Side-chain chemistry of a minibinder against a RusA family endodeoxyribonuclease

How do you cover a surface that is partly greasy and partly polar? The site here, on a RusA family crossover junction endodeoxyribonuclease from Pseudomonadota, is mostly helical and mixes aromatic and aliphatic side chains with glutamines and an arginine. A binder has to shield the nonpolar parts from water without leaving polar groups buried and unpaired.

The target sequence: MNKITLPYPAPALMPNRKHGHHWATTQQAKAKARQEAYLLSGSLKYTGGGLKITFYTPDNRKRDLDNLLAAMKPALDGMAQAIGVDDALFDEIHLKKTKAQNKAAARVEIELLSG

The starting binder, 94 residues long: DEEEVRRRAENFSRFSMNELRELFAEAEAQAGDDEETRRLFLEEATDYVASFERALRQLADRLPDDEGIRRFVREAQDEMLRELEHMLRELESQ

This is the structural model for those sequences.
């Protein structure tokens, strides 16, 4: 099994929404995202094939994939630390988004691809 | 494997302690004398410690009931709380 499921990124992590949040709230959201990813990634093994990140969005609002990826930066850092790799070694990242079945089903799935 | 879970718990504790220290360093750099920022930092740091405790308990619950592991969990929680208290005293003394 080389896949984890994370919560959909908090609003405080989105580049276009961070100015609407107090600095301390944004820093804590980053720390929690790193912590959650670290905890969930302990059994993953990276073999050099890159990452696949699938966003299951909570509604029909337009969302740029580059903003979603930027919001995932803390989680990717946490995952990299848990599995003992430098995140600069992720040479390929495949991004996909699709609408979740409902708001409660919103999530992010990260799969480590075989190298 | 019991040794692998212990290793993961130890690494998780070090990771979480470093994160708390980074939060303090950023708060110290940004807050200065701003009471609102200090208050929010205290709330966020306390919540972070609570999240750490929940995560560590979930990890420990997947292990056999082993006094060595339960002692490690208690000691890790106590260490995190002591570090939080230390950092708060340092922040308030400025």
């Amino acid at each position: 099994m080389n896949k984890i499921t994370l919560p959909y990124p908090a609003p405080a992590l989105m580049p276009n929404r961070k100015h609407g949040h107090h600095w301390a709230t944004t820093q804590q959201a980053k720390a929690k995202a790193r912590q959650e990813a670290y905890l969930l990634s302990g059994s993953l093994k990276y073999t050099g094939g890159g990452l696949k990140i699938t966003f299951y969005t909570p509604d029909n609002r337009k969302r740029d994939l580059d903003n979603l990826l930027a919001a995932m930066k803390p989680a990717l850092d946490g995952m990299a630390q848990a599995i003992g790799v430098d995140d600069a070694l992720f040479d390929e990242i495949h991004l996909k988004k699709t609408k979740a079945q409902n708001k409660a089903a919103a999530r992010v799935e990260i799969e480590l691809l075989s190298g | 494997d019991e040794e692998e879970v212990r290793r993961r718990a130890e690494n998780f504790s070090r990771f979480s302690m470093n994160e708390l220290r980074e939060l303090f360093a950023e708060a110290e750099a940004q807050a200065g004398d701003d009471e609102e920022t200090r208050r929010l930092f205290l709330e966020e740091a306390t919540d972070y410690v609570a999240s750490f405790e929940r995560a560590l308990r979930q990890l420990a619950d997947r292990l056999p009931d082993d006094e060595g592991i339960r002692r490690f969990v208690r000691e890790a929680q106590d260490e995190m709380l002591r570090e939080l208290e230390h950092m708060l005293r340092e922040l308030e003394s400025q």

All structures and all gains or losses in binding described here are computed, and none has been checked by experiment. Each variant is built on and compared with the template, meaning the best design so far. Replacements are always in the binder. The first template is the starting sequence, which has no reliable placement on the target.

1. The first variant is Phe12→Met/Phe15→Ile, both in the binder's first helix, where no contacts can yet be assigned. The predicted effect is negative. The variant has no reliable placement either, so there is no structural explanation for the cost of trading these rings for aliphatic chains.

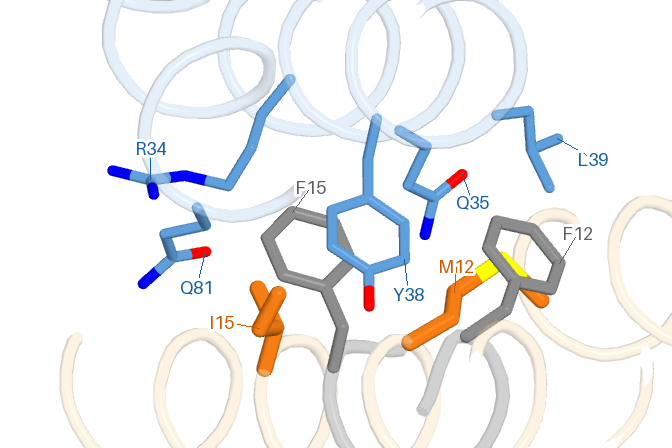
Phe12→Met and Phe15→Ile with target Arg34, Gln35, Tyr38, Leu39 and Gln81, showing old side chains in gray, new ones in orange and target residues in blue. Throughout, dashed lines are the polar contacts of just the one model drawn; the text goes by what most predictions agree on, which may be fewer bonds.

2. Arg8→Phe/Phe12→Leu removes a charge from the first helix and in effect moves a ring one turn along it. Neither original residue has a known partner. This underperforms in silico, and the binding mode remains undefined.

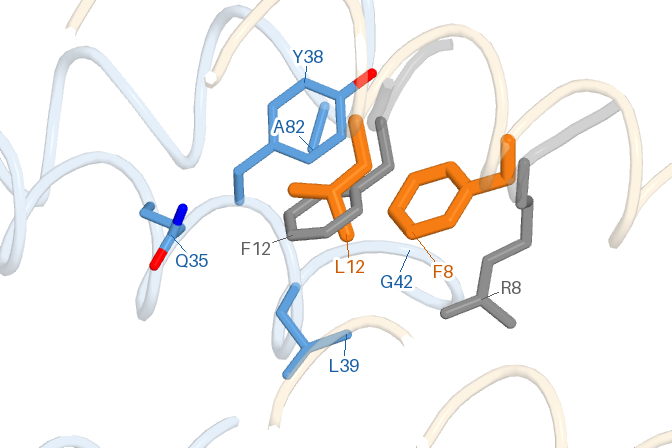
Arg8→Phe and Phe12→Leu with target Gln35, Tyr38, Leu39 and Gly42.

3. Leu23→Trp/Gln58→Ile puts a large indole on the first helix and a branched hydrocarbon on the second, again at positions without assigned contacts. Predicted affinity falls. The extra nonpolar surface is not enough to settle the binder in one place.

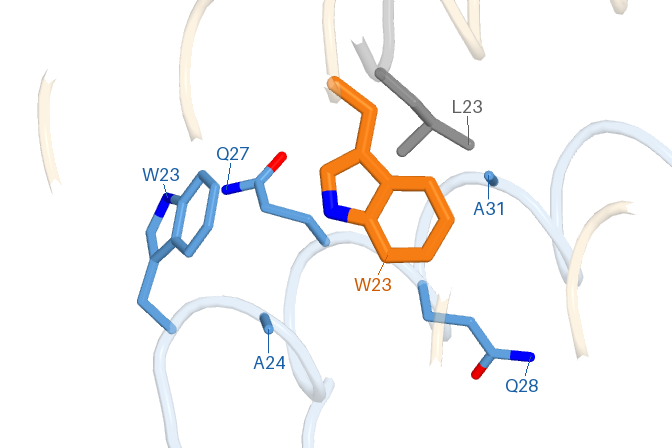
Leu23→Trp with target Trp23, Ala24, Gln27, Gln28 and Ala31.

4. Glu36→Asp/Glu44→Thr/Tyr48→Glu alters the second helix, whose contacts are equally unknown. The combination is predicted to weaken binding. No dependable interface appears, though aspartate and threonine are both poorer helix formers than glutamate, which may contribute.

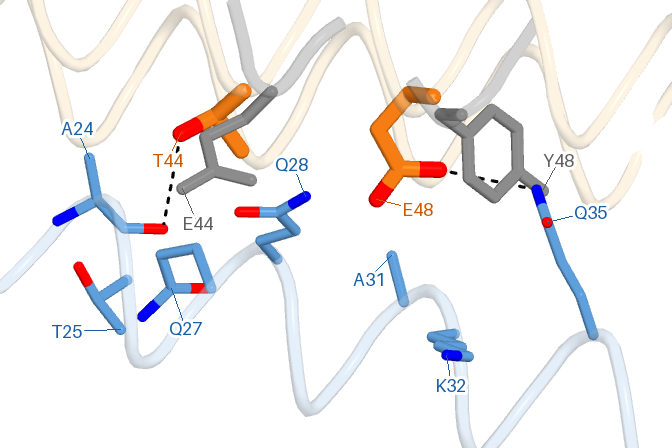
Glu44→Thr and Tyr48→Glu with target Ala24, Gln27, Gln28, Ala31, Lys32 and Gln35.

5. Phe12→Thr/Glu19→Gln swaps a ring for a small polar group and neutralizes an acid, both on the still unplaced first helix. It is predicted to be damaging. The position of the binder stays uncertain, so the original sequence remains the template.

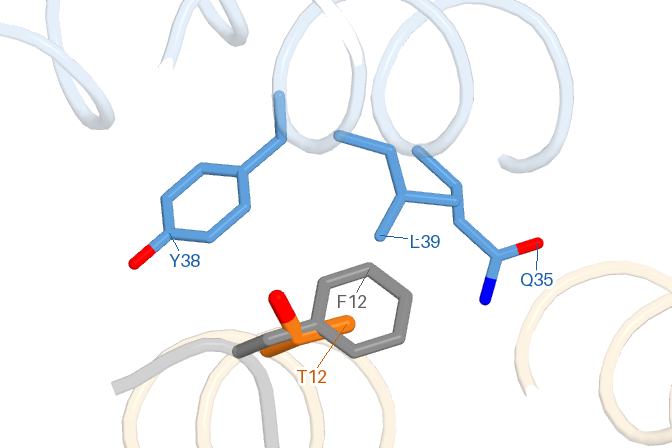
Phe12→Thr with target Gln35, Tyr38 and Leu39.

6. Ala27→Gly/Glu44→Met removes a methyl group from the first helix and a charge from the second, with no established contacts for either. Predicted affinity rises sharply, and the model now has a defined interface. Met44 lies against target Ala24, Gln27 and Gln28, while Gly27 makes no consistent contact. A flexible, uncharged chain plausibly suits this patch of methyl and methylene groups, whereas glutamate would be costly to strip of water. The glycine may also help indirectly, so the credit belongs to the pair. This becomes the template.

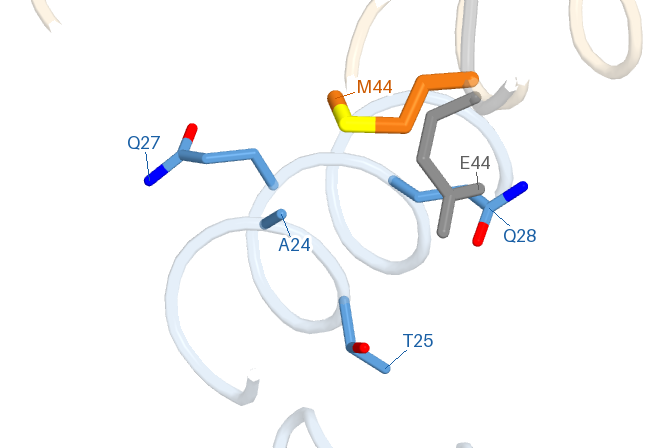
Glu44→Met with target Ala24, Thr25, Gln27 and Gln28.

7. Ser16→Pro/Leu23→Met changes a serine that grazes target Gln35 and a leucine that rests on target Ala31. The predicted effect is strongly negative, and the defined binding mode is lost. Proline is the natural suspect because it lacks the backbone NH needed in mid-helix, but the methionine is not tested separately.

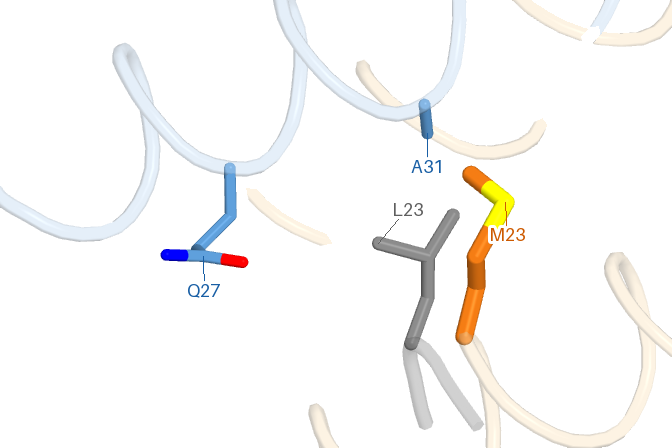
Leu23→Met with target Gln27 and Ala31.

8. Phe41→Leu/Ala55→Gly shrinks two residues of the second helix, which touch target Trp23 and Leu39, respectively. The variant outperforms the template in silico by a wide margin. Leu41 has no persistent target contact, Gly55 only brushes target Leu39, and binder Glu26 stops touching target Gln27. These losses do not explain the gain, although smaller side chains might let the helices seat differently. Both replacements are carried forward.

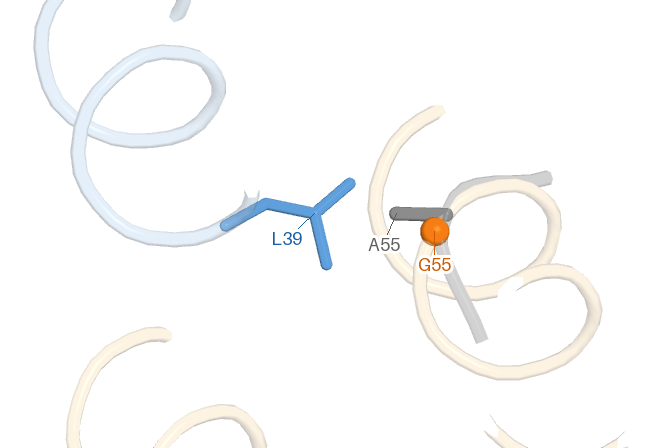
Ala55→Gly with target Leu39.

9. In the new template, Ser16 hydrogen bonds to target Gln35 and Met44 covers target Ala24 and Gln28. Ser16→His/Met44→His puts an imidazole at each position. This is predicted to weaken binding greatly, and the binder can no longer be placed with confidence. Histidine is probably too bulky to mimic the serine, too polar and rigid to mimic the methionine, or both.

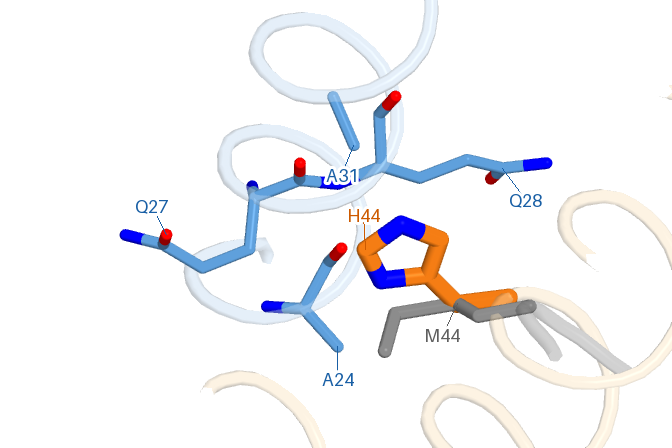
Met44→His with target Ala24, Gln27, Gln28 and Ala31.

10. Phe15→Trp/Leu23→Val/Met44→Glu reaches across the interface. Phe15 sits against target Arg34, Tyr38 and Gln81, Leu23 against target Gln27 and Ala31, and Met44 against target Ala24 and Gln28. Predicted affinity falls steeply, and no trustworthy complex remains. Restoring the original acid at position 44 may undo the earlier gain, but an oversized ring or a shortened aliphatic chain could also be responsible.

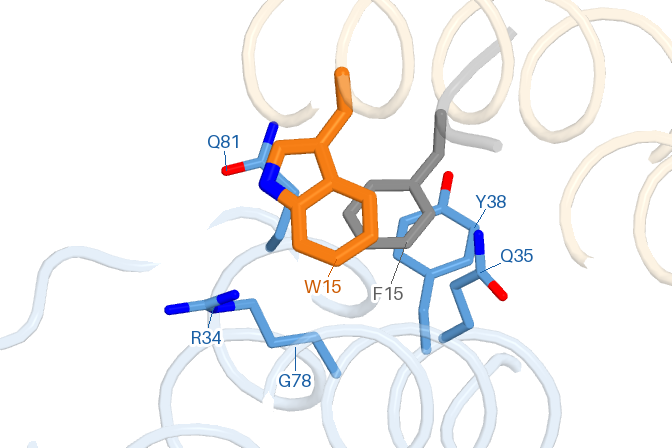
Phe15→Trp with target Arg34, Gln35, Tyr38 and Gln81.

11. Arg8→Tyr/Glu19→Trp replaces two charged residues with aromatics. Arg8 hydrogen bonds to the backbone of target Leu39 and touches target Gly42, while Glu19 lies along target Arg34 and forms a salt bridge with it. The variant underperforms badly in silico. Yet Tyr8 hydrogen bonds to the backbone of target Tyr38 and Gly42 and also touches target Ala82, and Trp19 covers target Ala31 and Arg34. Binder Leu41 and Met44 reach target Trp23 as well. On the other side of the ledger, the Glu19 salt bridge is gone, as is one between binder Asp47 and target Lys32, and binder Tyr48 no longer rests on target Gln35. The new contacts apparently cannot make up for those displaced.

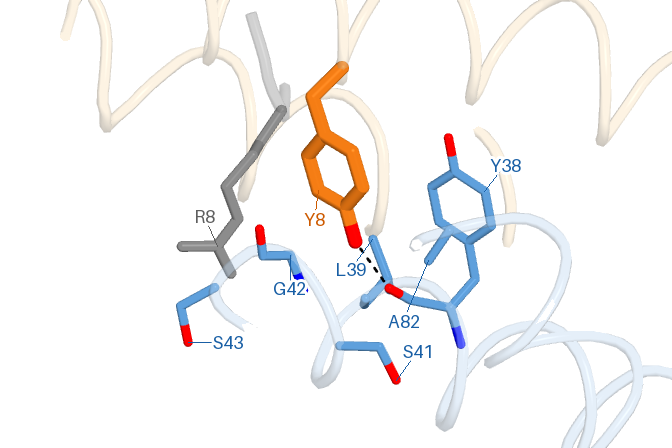
Arg8→Tyr with target Tyr38, Leu39, Gly42, Ser43 and Ala82.

12. Gly27→Ala/Leu40→Gln/Ser51→Leu comes next. Gly27 skims target Trp23, Leu40 contacts target His22 and Ala24, and Ser51 lightly touches target Lys32 and Gln35. The set is predicted to be very damaging. Ala27 has no lasting contact, Gln40 keeps only target Ala24, and Leu51 leans on target Lys32. Binder Met44 gains target Trp23, but Asp47 loses its salt bridge and Tyr48 its packing against target Gln35. The polarity may be misplaced, with an amide at a nonpolar contact and a leucine among polar groups.

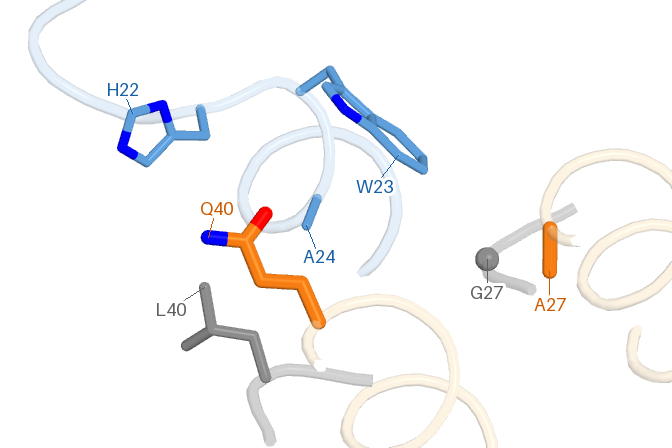
Leu40→Gln and Gly27→Ala with target His22, Trp23 and Ala24.

13. Glu4→Leu/Phe12→Met involves a glutamate at the fringe of target Gly42 and Ser43, and a ring nestled against target Gln35, Tyr38 and Leu39. The predicted effect is negative and large, leaving the binder without a reliable placement. Since Glu4 has so little contact, the ring is the likelier loss. Methionine is hydrophobic too, but offers no broad, rigid face.

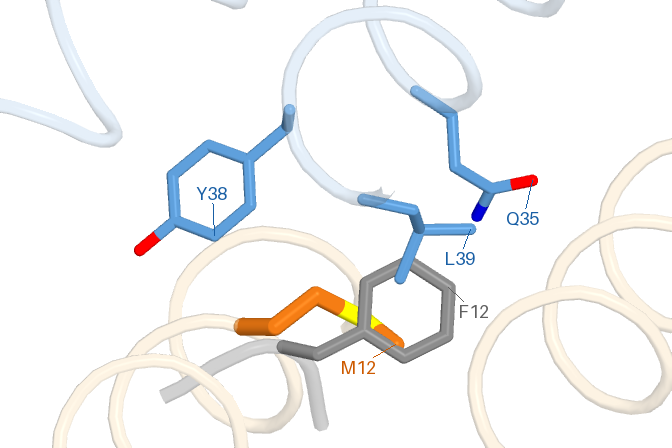
Phe12→Met with target Gln35, Tyr38 and Leu39.

14. Ser16→Ala/Asp47→Glu/Tyr48→Phe makes three conservative replacements. Ser16 hydrogen bonds to target Gln35, Asp47 hydrogen bonds to target Gln28 and pairs with target Lys32, and Tyr48 lies over target Ala31 and Gln35. Predicted affinity falls a long way. Phe48 keeps the ring contacts, but Ala16 hardly reaches the glutamine, and Glu47 touches target Gln28 with neither hydrogen bond nor salt bridge. Binder Met44 gains target Trp23, and binder Arg54 is no longer near the like charge of target Lys32, yet neither rescues the variant. This suggests that the polar contacts matter and depend on exact side-chain length.

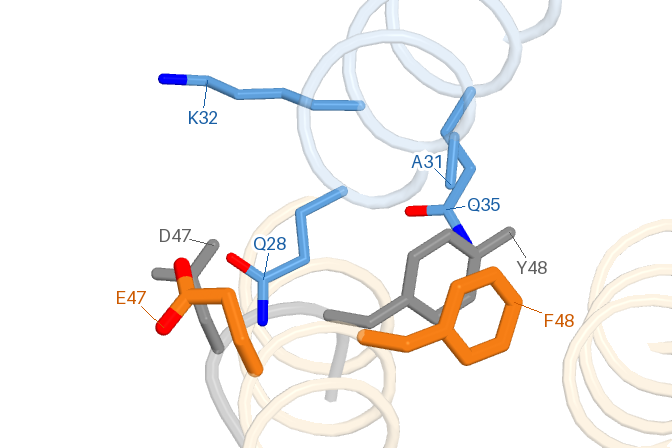
Asp47→Glu and Tyr48→Phe with target Gln28, Ala31, Lys32 and Gln35.

15. Phe12→Ser/Leu23→Arg makes two nonpolar positions polar. Phe12 contacts target Gln35, Tyr38 and Leu39, and Leu23 contacts target Gln27 and Ala31. The pair is predicted to weaken binding severely, and the modelled interface becomes unreliable. Serine would probably leave the target's tyrosine and leucine uncovered, while arginine would bring a charge to a methyl group.

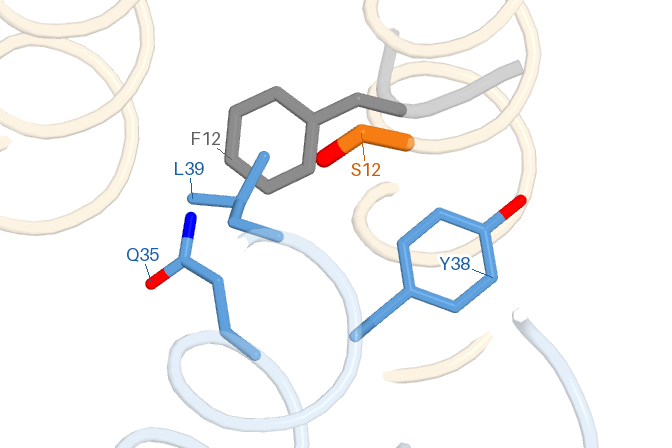
Phe12→Ser with target Gln35, Tyr38 and Leu39.

16. Arg8→Gly/Phe15→His/Leu59→Val reduces three side chains at one end of the site. Arg8 bonds to the backbone of target Leu39, Leu59 rests on that residue's side chain, and Phe15 meets target Arg34, Tyr38 and Gln81. In silico the variant falls far short of the template and has no well-defined position. Losing a hydrogen bond donor and nonpolar bulk together is a plausible cause, though their shares cannot be separated.

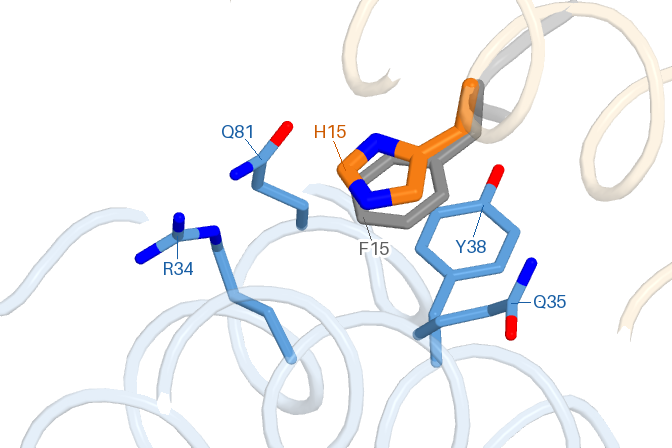
Phe15→His, with the variant overlaid on the template's pose, beside target Arg34, Gln35, Tyr38 and Gln81.

17. Leu23→Ile/Thr37→Val/Phe52→Thr puts a β-branched residue at each position. Leu23 touches target Gln27 and Ala31, Thr37 lies against target Trp23, and Phe52 makes only glancing contact with target Gln35. This is predicted to be advantageous. Ile23 keeps target Ala31, Val37 stays on the tryptophan, and Thr52 gains a hydrogen bond to target Gln35, although binder Asp47 no longer packs against target Lys32. Valine offers the indole a methyl in place of a hydroxyl, and threonine gives the amide a partner. Either could account for the gain, and all three replacements enter the template.

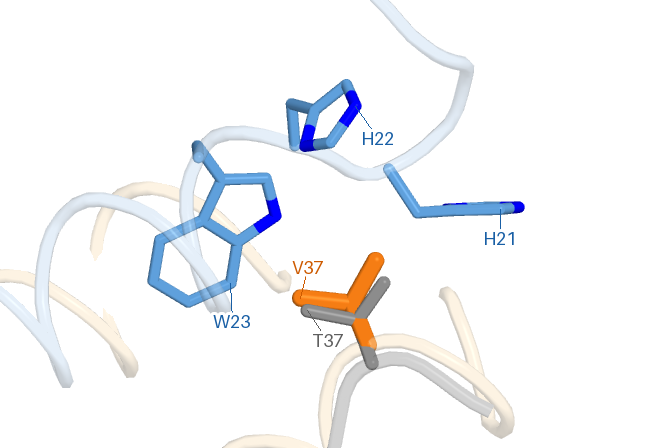
Thr37→Val with target His21, His22 and Trp23.

18. Phe15→Asn/Glu36→Gln combines a ring that now contacts target Arg34, Gln35, Tyr38 and Gln81 with an acid that has no regular target partner. The predicted effect is heavily negative. Asn15 only grazes target Tyr38 and Gln81, and Gln36 remains out of contact. Binder Arg8 trades its hydrogen bonds to target Leu39 and Ser43 for one to target Tyr38, and Val37 leaves target Trp23, while Glu19 and Ile23 pick up some packing. Loss of the ring is the likely cause, with effects that seem to spread along the interface.

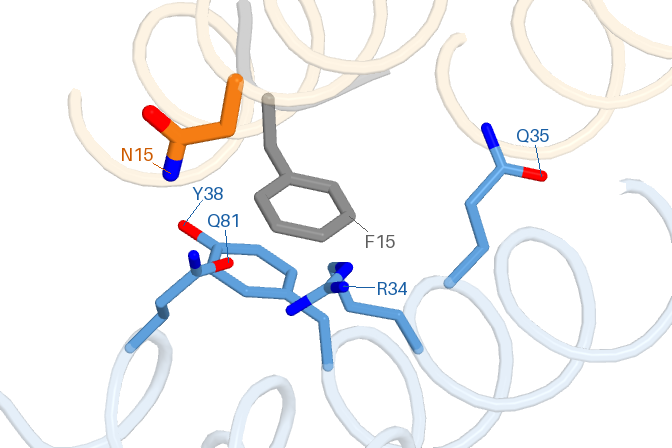
Phe15→Asn with target Arg34, Gln35, Tyr38 and Gln81.

19. Gln30→Arg/Tyr48→His changes a glutamine lying against target Trp23 and a tyrosine that covers target Ala31 and Gln35 and hydrogen bonds to the latter. Predicted affinity falls. Arg30 keeps the tryptophan contact, but His48 scarcely reaches either partner. Binder Asp47 loses its hydrogen bond to target Gln28, Arg8 again shifts its bonding to target Tyr38, and Asn11 gains contacts with target Tyr38 and Gln81. The smaller ring probably cannot match the reach of tyrosine.

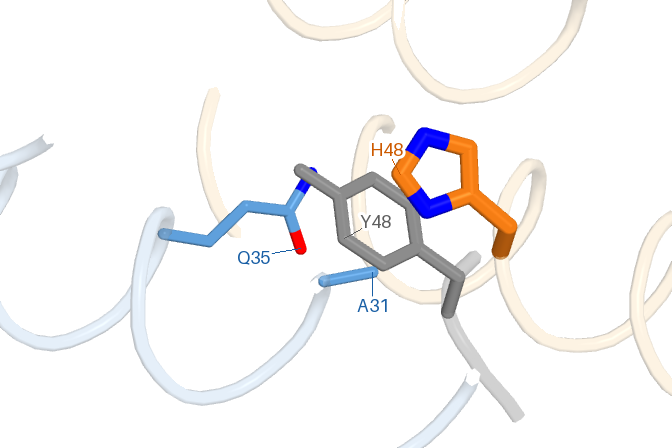
Tyr48→His with target Ala31 and Gln35.

The best design is variant 17, which carries Leu23→Ile/Ala27→Gly/Thr37→Val/Phe41→Leu/Glu44→Met/Phe52→Thr/Ala55→Gly. It far outperforms the start in silico and has a confidently modelled interface.

Its sequence: DEEEVRRRAENFSRFSMNELREIFAEGEAQAGDDEEVRRLLLEMATDYVASTERGLRQLADRLPDDEGIRRFVREAQDEMLRELEHMLRELESQ

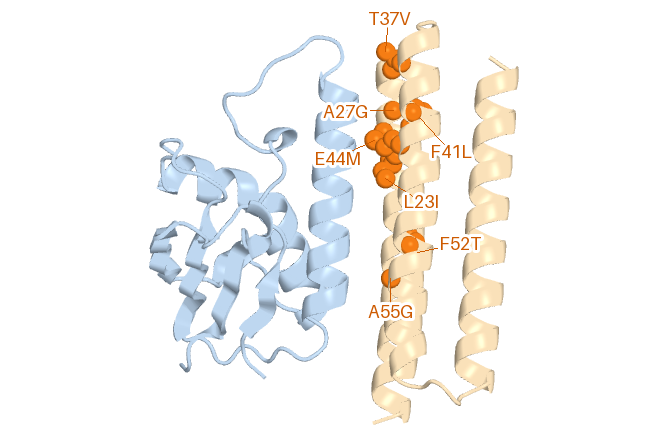
The final complex, with the target in pale blue, the binder in pale orange and side chains that differ from the start as orange spheres.

So what does this target want? Every variant changes several residues, so these preferences are inferences. The predictions favor phenylalanine at binder positions 12 and 15, around target Tyr38, with Leu59 helping to cover target Leu39. Every variant that replaces either ring fares worse. Further along, they favor aliphatic side chains: binder Ile23 on target Ala31, Val37 on target Trp23, Leu40 on target Ala24, and Met44 across target Trp23, Gln27 and Gln28. Binder Gln30 also lies against the tryptophan. The smaller Gly27, Leu41 and Gly55 accompany the largest predicted gains, for reasons their contacts do not reveal.

On the polar side, the predictions favor surrounding target Gln35 with the hydroxyls of binder Ser16, Tyr48, Ser51 and Thr52. They also favor binder Arg8 bonding to target Ser43 and the Leu39 backbone, Glu19 pairing with target Arg34, and the short Asp47 bonding to target Gln28. They argue against polar or charged groups at the aliphatic contacts, proline within a helix, and larger hydrophobic residues in place of these polar partners, even where the extra bulk makes new contacts.